An antibody Fv against a MADF domain-containing protein

Our target was a MADF domain-containing protein from Obtectomera.

Target sequence, whose residues carry no prefix: MDKEDSIRLIQLYGSFKMLWDSKDPDHLNKSKREDCWRKISKEMKLPIPELKKKLDSLTGSYRREKSKQRKSNITGSGKDSFI

Starting binder, with heavy (H:) and light (L:) chains each numbered sequentially: VH: QVQLVQSGAEVKKPGSSVKVSCKASGGVYDYNIFGWVRQAPGQGLEWVGSVKSDNNKANYARKFQGRVTITADKSSNIAYMELTSLRFEDTAVYYCARIFKYLGFLLGDGPPTNFDVWGQGTTVTVSS VL: QSALTQPPSASGSPGQSVTISCTGTYNDIGKSDSVSWYQQHAGKVPKLMIFEVNIRFSGVPDRFSGSKSGNTASLTVSGLQAEDEADYYCSSYDSSLKEVVFGGGTKLTVL

In silico complex, binder last:
């Protein structure tokens, strides 16, 4: 999966708030989560397990990069979660 | 491919109001954040405000507070910007744009402030 | 009147590098990782080039790079090409105002 496909996966995932927002009323609804993943799989033309694995990998890479960024910034990054 | 298509050009008198629409098409639209950015002739970009499609919660630049209303209709994927008490200096191209949902935002680390898809713009001319 | 200060113009010859600055305050540039850069060709809509200070958007050539030091963000365009002639805008998030803010724009001319 190249960079463009990874960005597209993240955009599709982000379009289904219930998948990533723990405060969404449907966040723990297995049937509705499966429906969201089927829609993403159809758009990406890739199997759901492969897409979930890729998203986990992207999340891990993002967290490692942010950790490196914090360590290199001696003024404290000021990475506030605004909004 | 996602597209934002805006309503057509408007000519308005000072003191009147304008409402611009922005329809998102060509993709999955369950959750989006729409922003409005204007550009006066020969000038730079200026953020007007943004709205979340899930709850219609909007944030406005203080400059426009009190005379702008930004809304979204989740079911149709249409966002609206209404600007009242129009003045000559409101003459501009008004862009709608969609927030790029980057991974940091989804993980709660950053604000929803980057615009990846832009509408074609709507020219609003305020003239007497 | 723009919240972020950019030089009004910049220029370079083909193949050279140009750096465009974007200066704000602690609240909008200094503590923010949400700095973005937009390219706007004449008569066209803005195009996202860089987000989160230094991450290139999809399809953006690697000769475009972003950085930040203190309250100043920078866009560097290396290996200048004629097609890079455009207006460039920085933007960030001002946490104290809860607003998206833009720079005044820089007209990049390729000589």
């Amino acid at each position: 999966m190249d960079k463009e496909d990874s960005i597209r996966l993240i955009q599709l995932y982000g379009s289904f708030k219930m998948l990533w927002d723990s405060k969404d009323p449907d966040h723990l609804n297995k049937s509705k989560r499966e429906d969201c993943w089927r829609k993403i799989s159809k758009e990406m033309k890739l199997p759901i397990p492969e897409l979930k694995k890729k998203l986990d990998s992207l999340t891990g890479s993002y967290r490692r990069e942010k950790s490196k960024q914090r360590k290199s910034n001696i003024t404290g990054s000021g990475k506030d979660s605004f909004i | 491919q996602v597209q934002l298509v805006q309503s057509g050009a408007e000519v308005k008198k000072p003191g009147s109001s304008v409402k611009v629409s922005c329809k998102a098409s060509g993709g999955v639209y369950d959750y989006n954040i729409f922003g409005w950015v204007r550009q006066a002739p020969g000038q730079g970009l200026e953020w007007v405000g943004s709205v979340k499609s899930d709850n219609n919660k909007a944030n406005y630049a203080r400059k426009f507070q009190g005379r702008v209303t930004i809304t979204a209709d989740k079911s149709s994927n249409i966002a609206y910007m209404e600007l009242t008490s129009l003045r000559f200096e409101d003459t501009a191209v008004y862009y709608c744009a969609r927030i790029f949902k980057y991974l940091g935002f989804l993980l709660g680390d950053g604000p929803p402030t980057n615009f990846d898809v832009w509408g074609q713009g709507t020219t609003v001319t305020v003239s007497s | 009147q723009s919240a972020l200060t950019q030089p009004p113009s910049a220029s370079g010859s083909p193949g050279q590098s140009v750096t465009i600055s974007c200066t704000g305050t602690y609240n909008d540039i200094g503590k923010s990782d949400s700095v973005s850069w937009y390219q706007q060709h004449a008569g066209k809509v803005p195009k996202l080039m860089i987000f989160e200070v230094n991450i290139r958007f999809s399809g953006v050539p690697d000769r475009f790079s972003g950085s930040k030091s203190g309250n100043t963000a920078s866009l560097t365009v290396s290996g200048l090409q004629a097609e890079d002639e455009a207006d460039y805008y920085c933007s960030s998030y001002d946490s104290s105002l809860k607003e998206v803010v833009f720079g005044g724009g820089t007209k990049l001319t390729v000589l």

Every structure and binding outcome here was computed, and none was measured.

Mutant 1. We began with L:D33Y/L:R56D. In CDR-L1, L:D33 formed a salt bridge with K66 and lay against K79, while L:R56 in CDR-L2 only grazed K3. Where these swaps were made, predicted affinity slipped, so we kept the starting design. The binder shifted, L:Y33 hardly reached K66, and L:D56 made a backbone hydrogen bond to K3. The lost salt bridge was a plausible cause, though neither swap was tested alone.

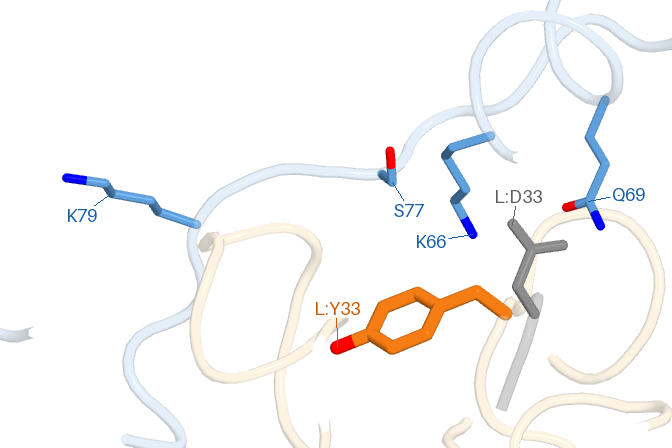
L:D33Y, with the old side chain in gray, the new one in orange, and target residues K66, Q69, S77 and K79 in blue. Dashes in these pictures mark polar contacts in a single prediction; the text counts only contacts that most of the models share.

Mutant 2. Here we examined H:I99T, at a CDR-H3 position with no lasting target contact. Predicted binding was greatly diminished, and the binder could not be placed reliably on the target. Perhaps the isoleucine supported the loop from within, in a way that a smaller, more polar threonine could not.

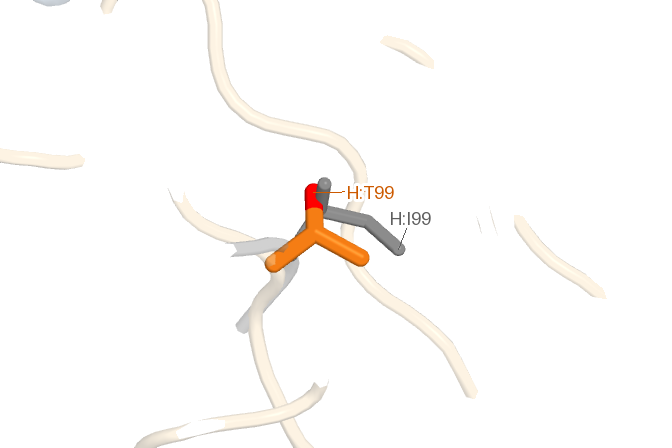
H:I99T laid onto the earlier design's pose, with no target residue near enough to draw.

Mutant 3. Next came H:Y102L, at a CDR-H3 tyrosine that just brushed I10 and Q11. In this mutant, modelled binding was far weaker than in the best design so far, and no dependable binding arrangement emerged. Such light contacts did not explain so large a loss, although the ring may have helped to shape the loop.

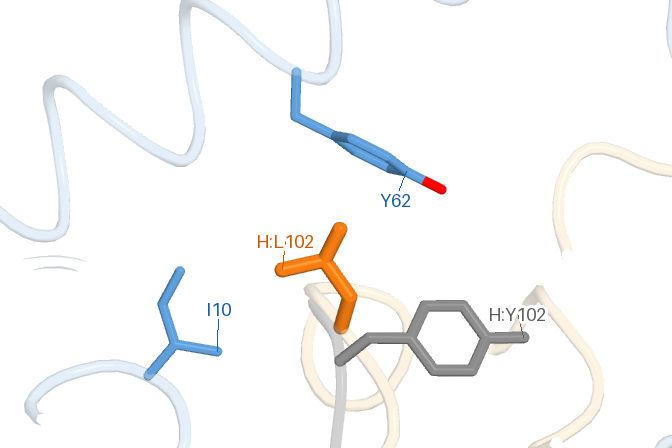
H:Y102L beside target residues I10 and Y62.

Mutant 4. Further along CDR-H3, H:L107I replaced a leucine resting on T59 and Y62. In our computational screen, this swap was predicted to weaken binding. The isoleucine touched Y62 and R63, leaving T59, and H:D109 lost its hydrogen bond to Y62. Branching closer to the backbone may have nudged the loop, at a cost that new light-chain contacts with Y62 and R70 did not repay.

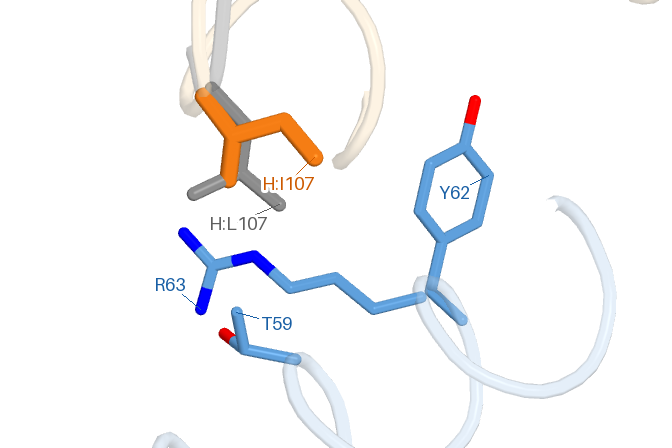
H:L107I with target residues T59, Y62 and R63.

Mutant 5. H:D109Y changed a CDR-H3 aspartate that lay against Y62 and hydrogen-bonded to it. With this swap made, predicted affinity climbed, and we carried it forward. The tyrosine spread across Y62, R63 and K66, and the binder shifted so that H:K52 and H:N59 reached I83. The broader packing may have helped, but so may the removal of a carboxylate, which is costly to shield from water.

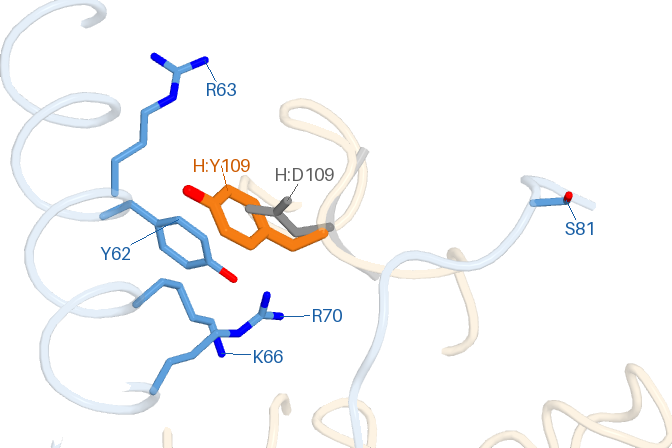
H:D109Y among target residues Y62, R63, K66, R70 and S81.

Mutant 6. Here we looked at H:L103I, where the CDR-H3 leucine nestled among I10, L58 and Y62. Computed binding was sharply diminished, so the leucine stayed. The isoleucine kept those partners and even added T59, but H:Y102 came off I10 and H:G104 lost a backbone hydrogen bond to Y62. The likely trouble was shape: a beta-branched side chain restricts the backbone and could have displaced its neighbours.

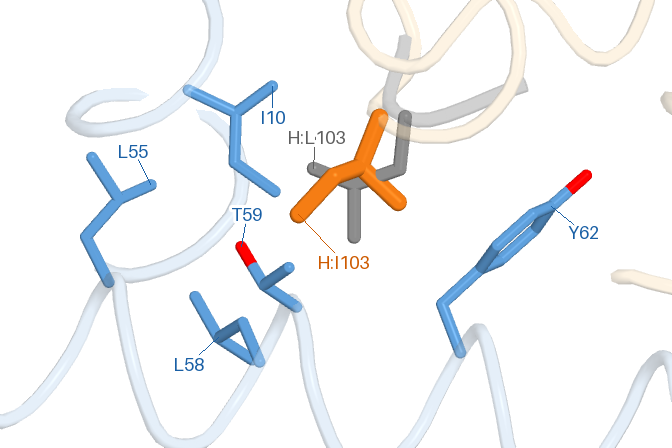
H:L103I with target residues I10, L55, L58, T59 and Y62.

Mutant 7. H:F105Y/L:R56Q involved both chains. H:F105 in CDR-H3 leaned on W20, and L:R56 by then made a backbone hydrogen bond to K3. In this mutant, predicted binding was stronger than in the best design so far, and both swaps were kept. The new residues made the same contacts as the old, so contacts did not explain the gain. The added hydroxyl or the removal of positive charge near K3 might have helped, but we could not separate them.

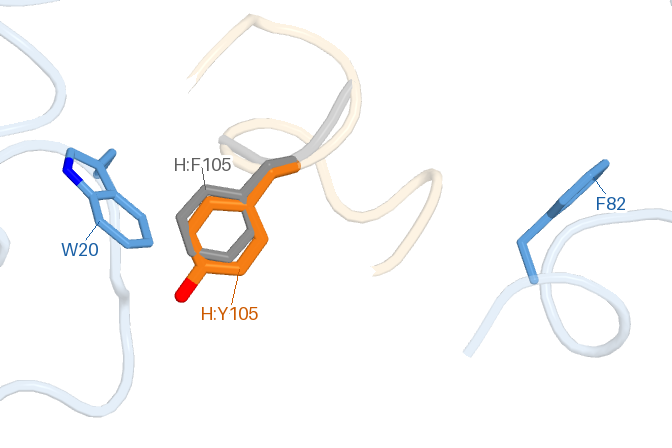
H:F105Y with target residues W20 and F82.

Mutant 8. H:K101L replaced a CDR-H3 lysine that sat against G14 and made a backbone hydrogen bond to Q11. The swap was predicted to strengthen binding, and it joined the design. The leucine stayed on G14 without that hydrogen bond, while H:F100 gained I10 and H:V28 settled against F16 and E43. Glycine leaves a helix surface exposed, and a compact, uncharged side chain probably covered that patch better.

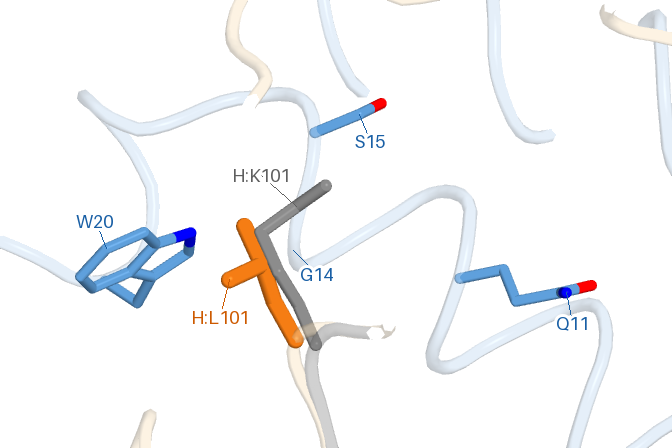
H:K101L near target residues Q11, G14, S15 and W20.

Mutant 9. H:Y102L then came up again, this time with the tyrosine seated against I10 and Y62. Where leucine took its place, modelled affinity fell, and we kept the tyrosine. The leucine only skimmed I10 and no longer reached Y62. Taken with the earlier attempt, this suggested that the position needed the reach or flat face of a ring, beyond mere hydrophobicity.

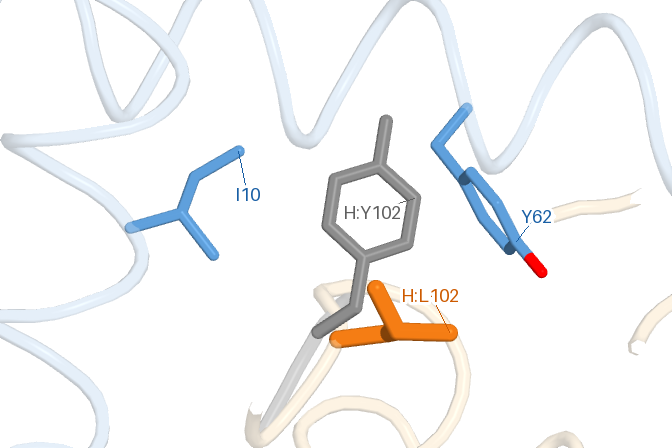
H:Y102L with target residues I10 and Y62.

Mutant 10. Here we examined H:Y109K, which removed the ring lying across Y62, R63 and K66. Predicted binding was essentially unaffected, and the tyrosine stayed. The lysine made only a glancing contact with K79, while L:E52 traded Y62 for a salt bridge with K66. That bridge may have compensated, or the earlier gain at this position may have come mostly from losing the aspartate.

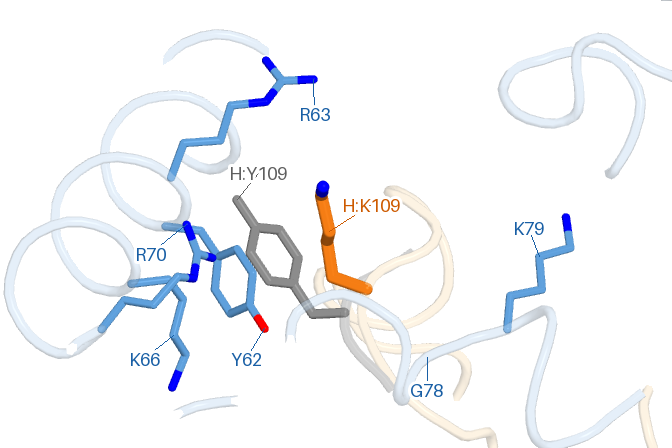
H:Y109K among target residues Y62, R63, K66, R70 and K79.

Mutant 11. Next was H:Y31E/H:L103M. In CDR-H1, H:Y31 touched S15, K17 and W20 and shared a backbone hydrogen bond with S15, while H:L103 sat among I10, L58 and Y62. In this mutant, computed binding was much weaker than in the best design so far. The glutamate held on to S15 but lost K17 and W20, whereas the methionine kept the leucine's partners and added T59. Losing the aromatic cover was a natural suspect, but isoleucine at H:103 had fared badly with those same contacts, so the methionine could not be cleared.

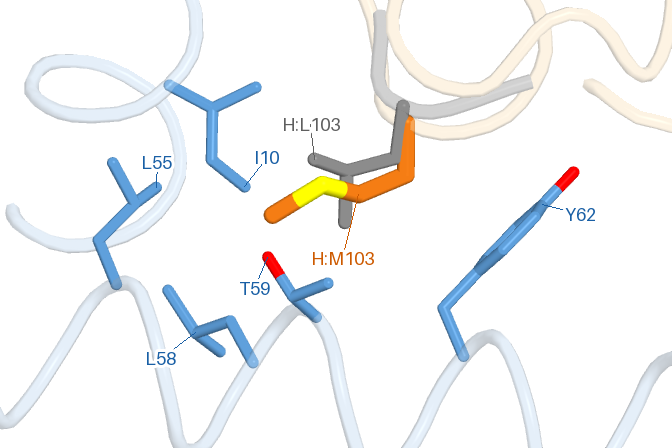
H:L103M with target residues I10, L55, L58, T59 and Y62.

Mutant 12. Over in CDR-H2, H:N59F replaced an asparagine at the fringe of F82 and I83. In our screen, it was predicted to leave binding about the same, and it was not kept. The ring lay against S81, F82 and I83, and H:K52 and H:K57 gained hydrogen bonds to the backbones of K79 and D80, respectively. This end of the target may have been too flexible for extra contacts to pay.

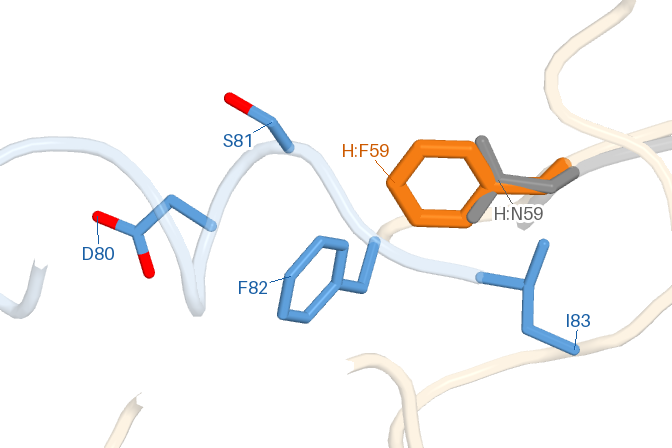
H:N59F beside target residues D80, S81, F82 and I83.

Mutant 13. H:L103F took us back to the leucine among I10, L58 and Y62. Where this swap was made, predicted affinity was roughly preserved, and the leucine remained. The ring also reached L55 and T59, but H:L107 lost Y62 and H:Y109 lost R63, so gains and losses may have cancelled. The site apparently had room, which supported the idea that isoleucine's problem had been its branching.

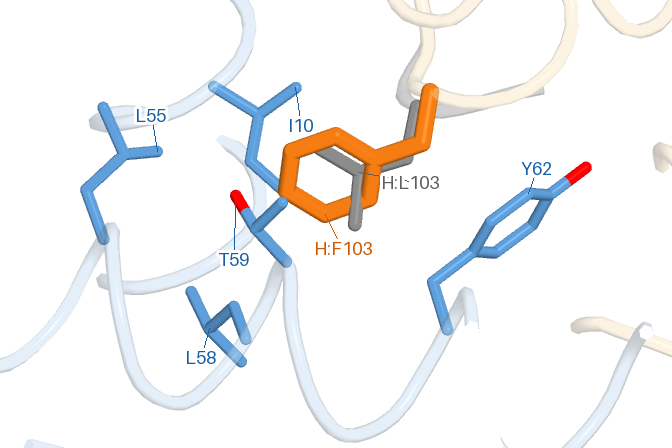
H:L103F among target residues I10, L55, L58, T59 and Y62.

Mutant 14. Here we considered H:Y29A/H:P112K. H:Y29 in CDR-H1 lightly touched S15 and F16, and H:P112 in CDR-H3 rested on F82. Modelled binding was diminished by the pair. The alanine kept only a faint contact with S15, and the lysine scarcely met F82. Losing the proline's packing and rigidity seemed the likelier cause, although the two swaps were not separated.

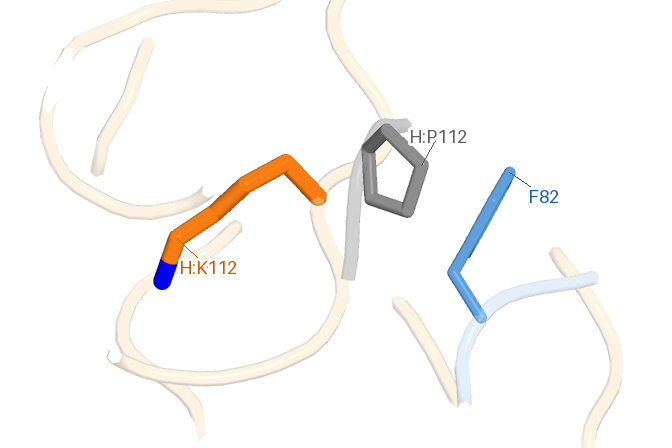
H:P112K beside target residue F82.

Mutant 15. H:N59F/L:F57N changed the asparagine bordering F82 and I83, along with a CDR-L2 phenylalanine that lay on I7. In this mutant, binding was expected to be about as strong as in the best design so far, and neither swap was kept. H:F59 settled on I83, while L:N57 barely reached I7. Since H:N59F alone had been neutral, the ring at L:57 was probably dispensable.

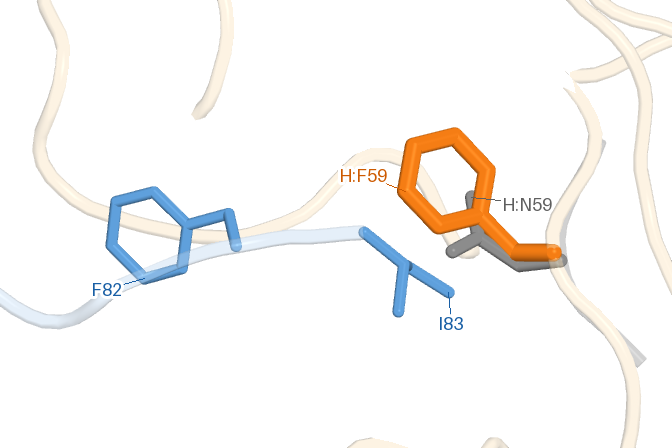
H:N59F with target residues F82 and I83.

Mutant 16. H:Y29S changed only the tyrosine that skirted S15 and F16. It was predicted to leave binding essentially unchanged, and it was not adopted. The serine made similarly faint contacts with both residues. A small side chain was thus tolerated here, which pointed further toward H:P112K as the cause of the earlier loss, though serine and alanine need not behave alike.

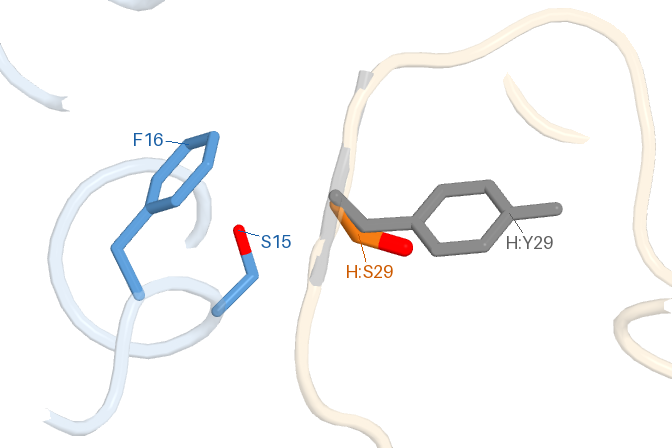
H:Y29S near target residues S15 and F16.

Mutant 17. L:Y26H/L:Y93D replaced a CDR-L1 tyrosine that grazed T75 and a CDR-L3 tyrosine that leaned on F82. With both swaps made, computed affinity held about level, and we left the design as it was. The histidine had no lasting target contact, while the aspartate still touched F82. Neither ring appeared essential, perhaps because both faced the target's terminal loop.

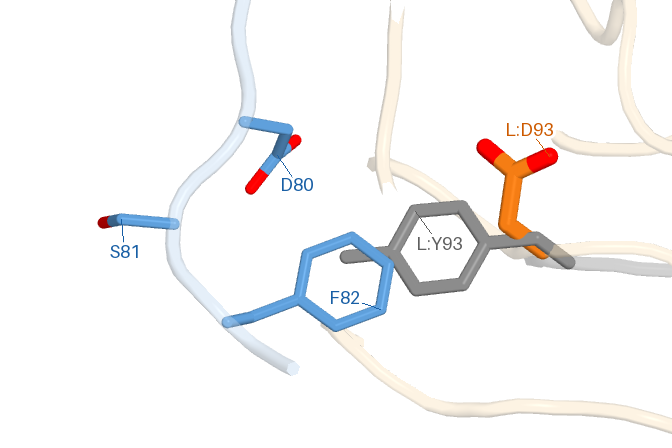
L:Y93D with target residues D80, S81 and F82.

So the best design overall was mutant 8, which carried H:K101L/H:F105Y/H:D109Y/L:R56Q. It was predicted to bind far better than the starting design, and its interface was modelled with confidence.

Final sequence: VH: QVQLVQSGAEVKKPGSSVKVSCKASGGVYDYNIFGWVRQAPGQGLEWVGSVKSDNNKANYARKFQGRVTITADKSSNIAYMELTSLRFEDTAVYYCARIFLYLGYLLGYGPPTNFDVWGQGTTVTVSS VL: QSALTQPPSASGSPGQSVTISCTGTYNDIGKSDSVSWYQQHAGKVPKLMIFEVNIQFSGVPDRFSGSKSGNTASLTVSGLQAEDEADYYCSSYDSSLKEVVFGGGTKLTVL

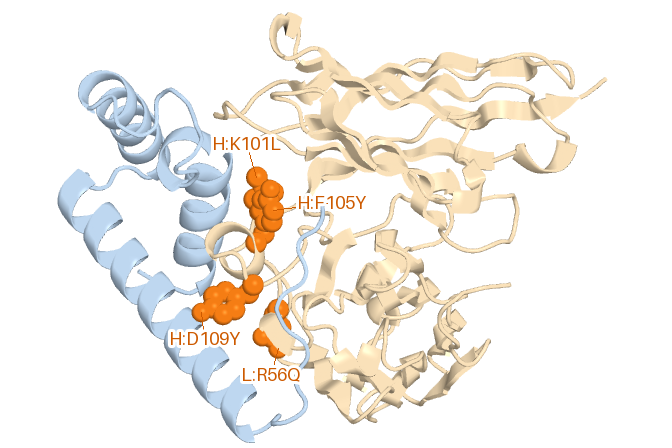
The whole final complex, with the target in pale blue, the binder in pale orange, and the side chains of H:K101L/H:F105Y/H:D109Y/L:R56Q as orange spheres.

What, then, did this target want? The predictions favored a largely hydrophobic CDR-H3 laid across its helices. That meant leucine at H:101 over G14, tyrosine at H:102 against I10 and Y62, leucine or phenylalanine at H:103 among I10, L58 and Y62, and leucine at H:107 on T59 and Y62. At H:109, tyrosine did better than aspartate, and lysine did about as well as tyrosine. Tyrosine at H:105, on W20, and glutamine at L:56, by K3, were favored as a pair. H:F100 and H:L106 completed this hydrophobic surface but were never varied.

Around that core, the predictions favored keeping isoleucine at H:99, probably as support for the loop. On the less certain evidence of paired swaps, they also favored the H:Y31 ring against K17 and W20, the L:D33 salt bridge with K66, and proline at H:112.

The changes to avoid were beta-branched isoleucine at H:103 or H:107, leucine in place of the ring at H:102, and threonine at H:99. Extra packing from H:59 on the target's tail brought no predicted gain. In these models, a well-shaped CDR-H3 seemed to matter more than simply touching more of the target.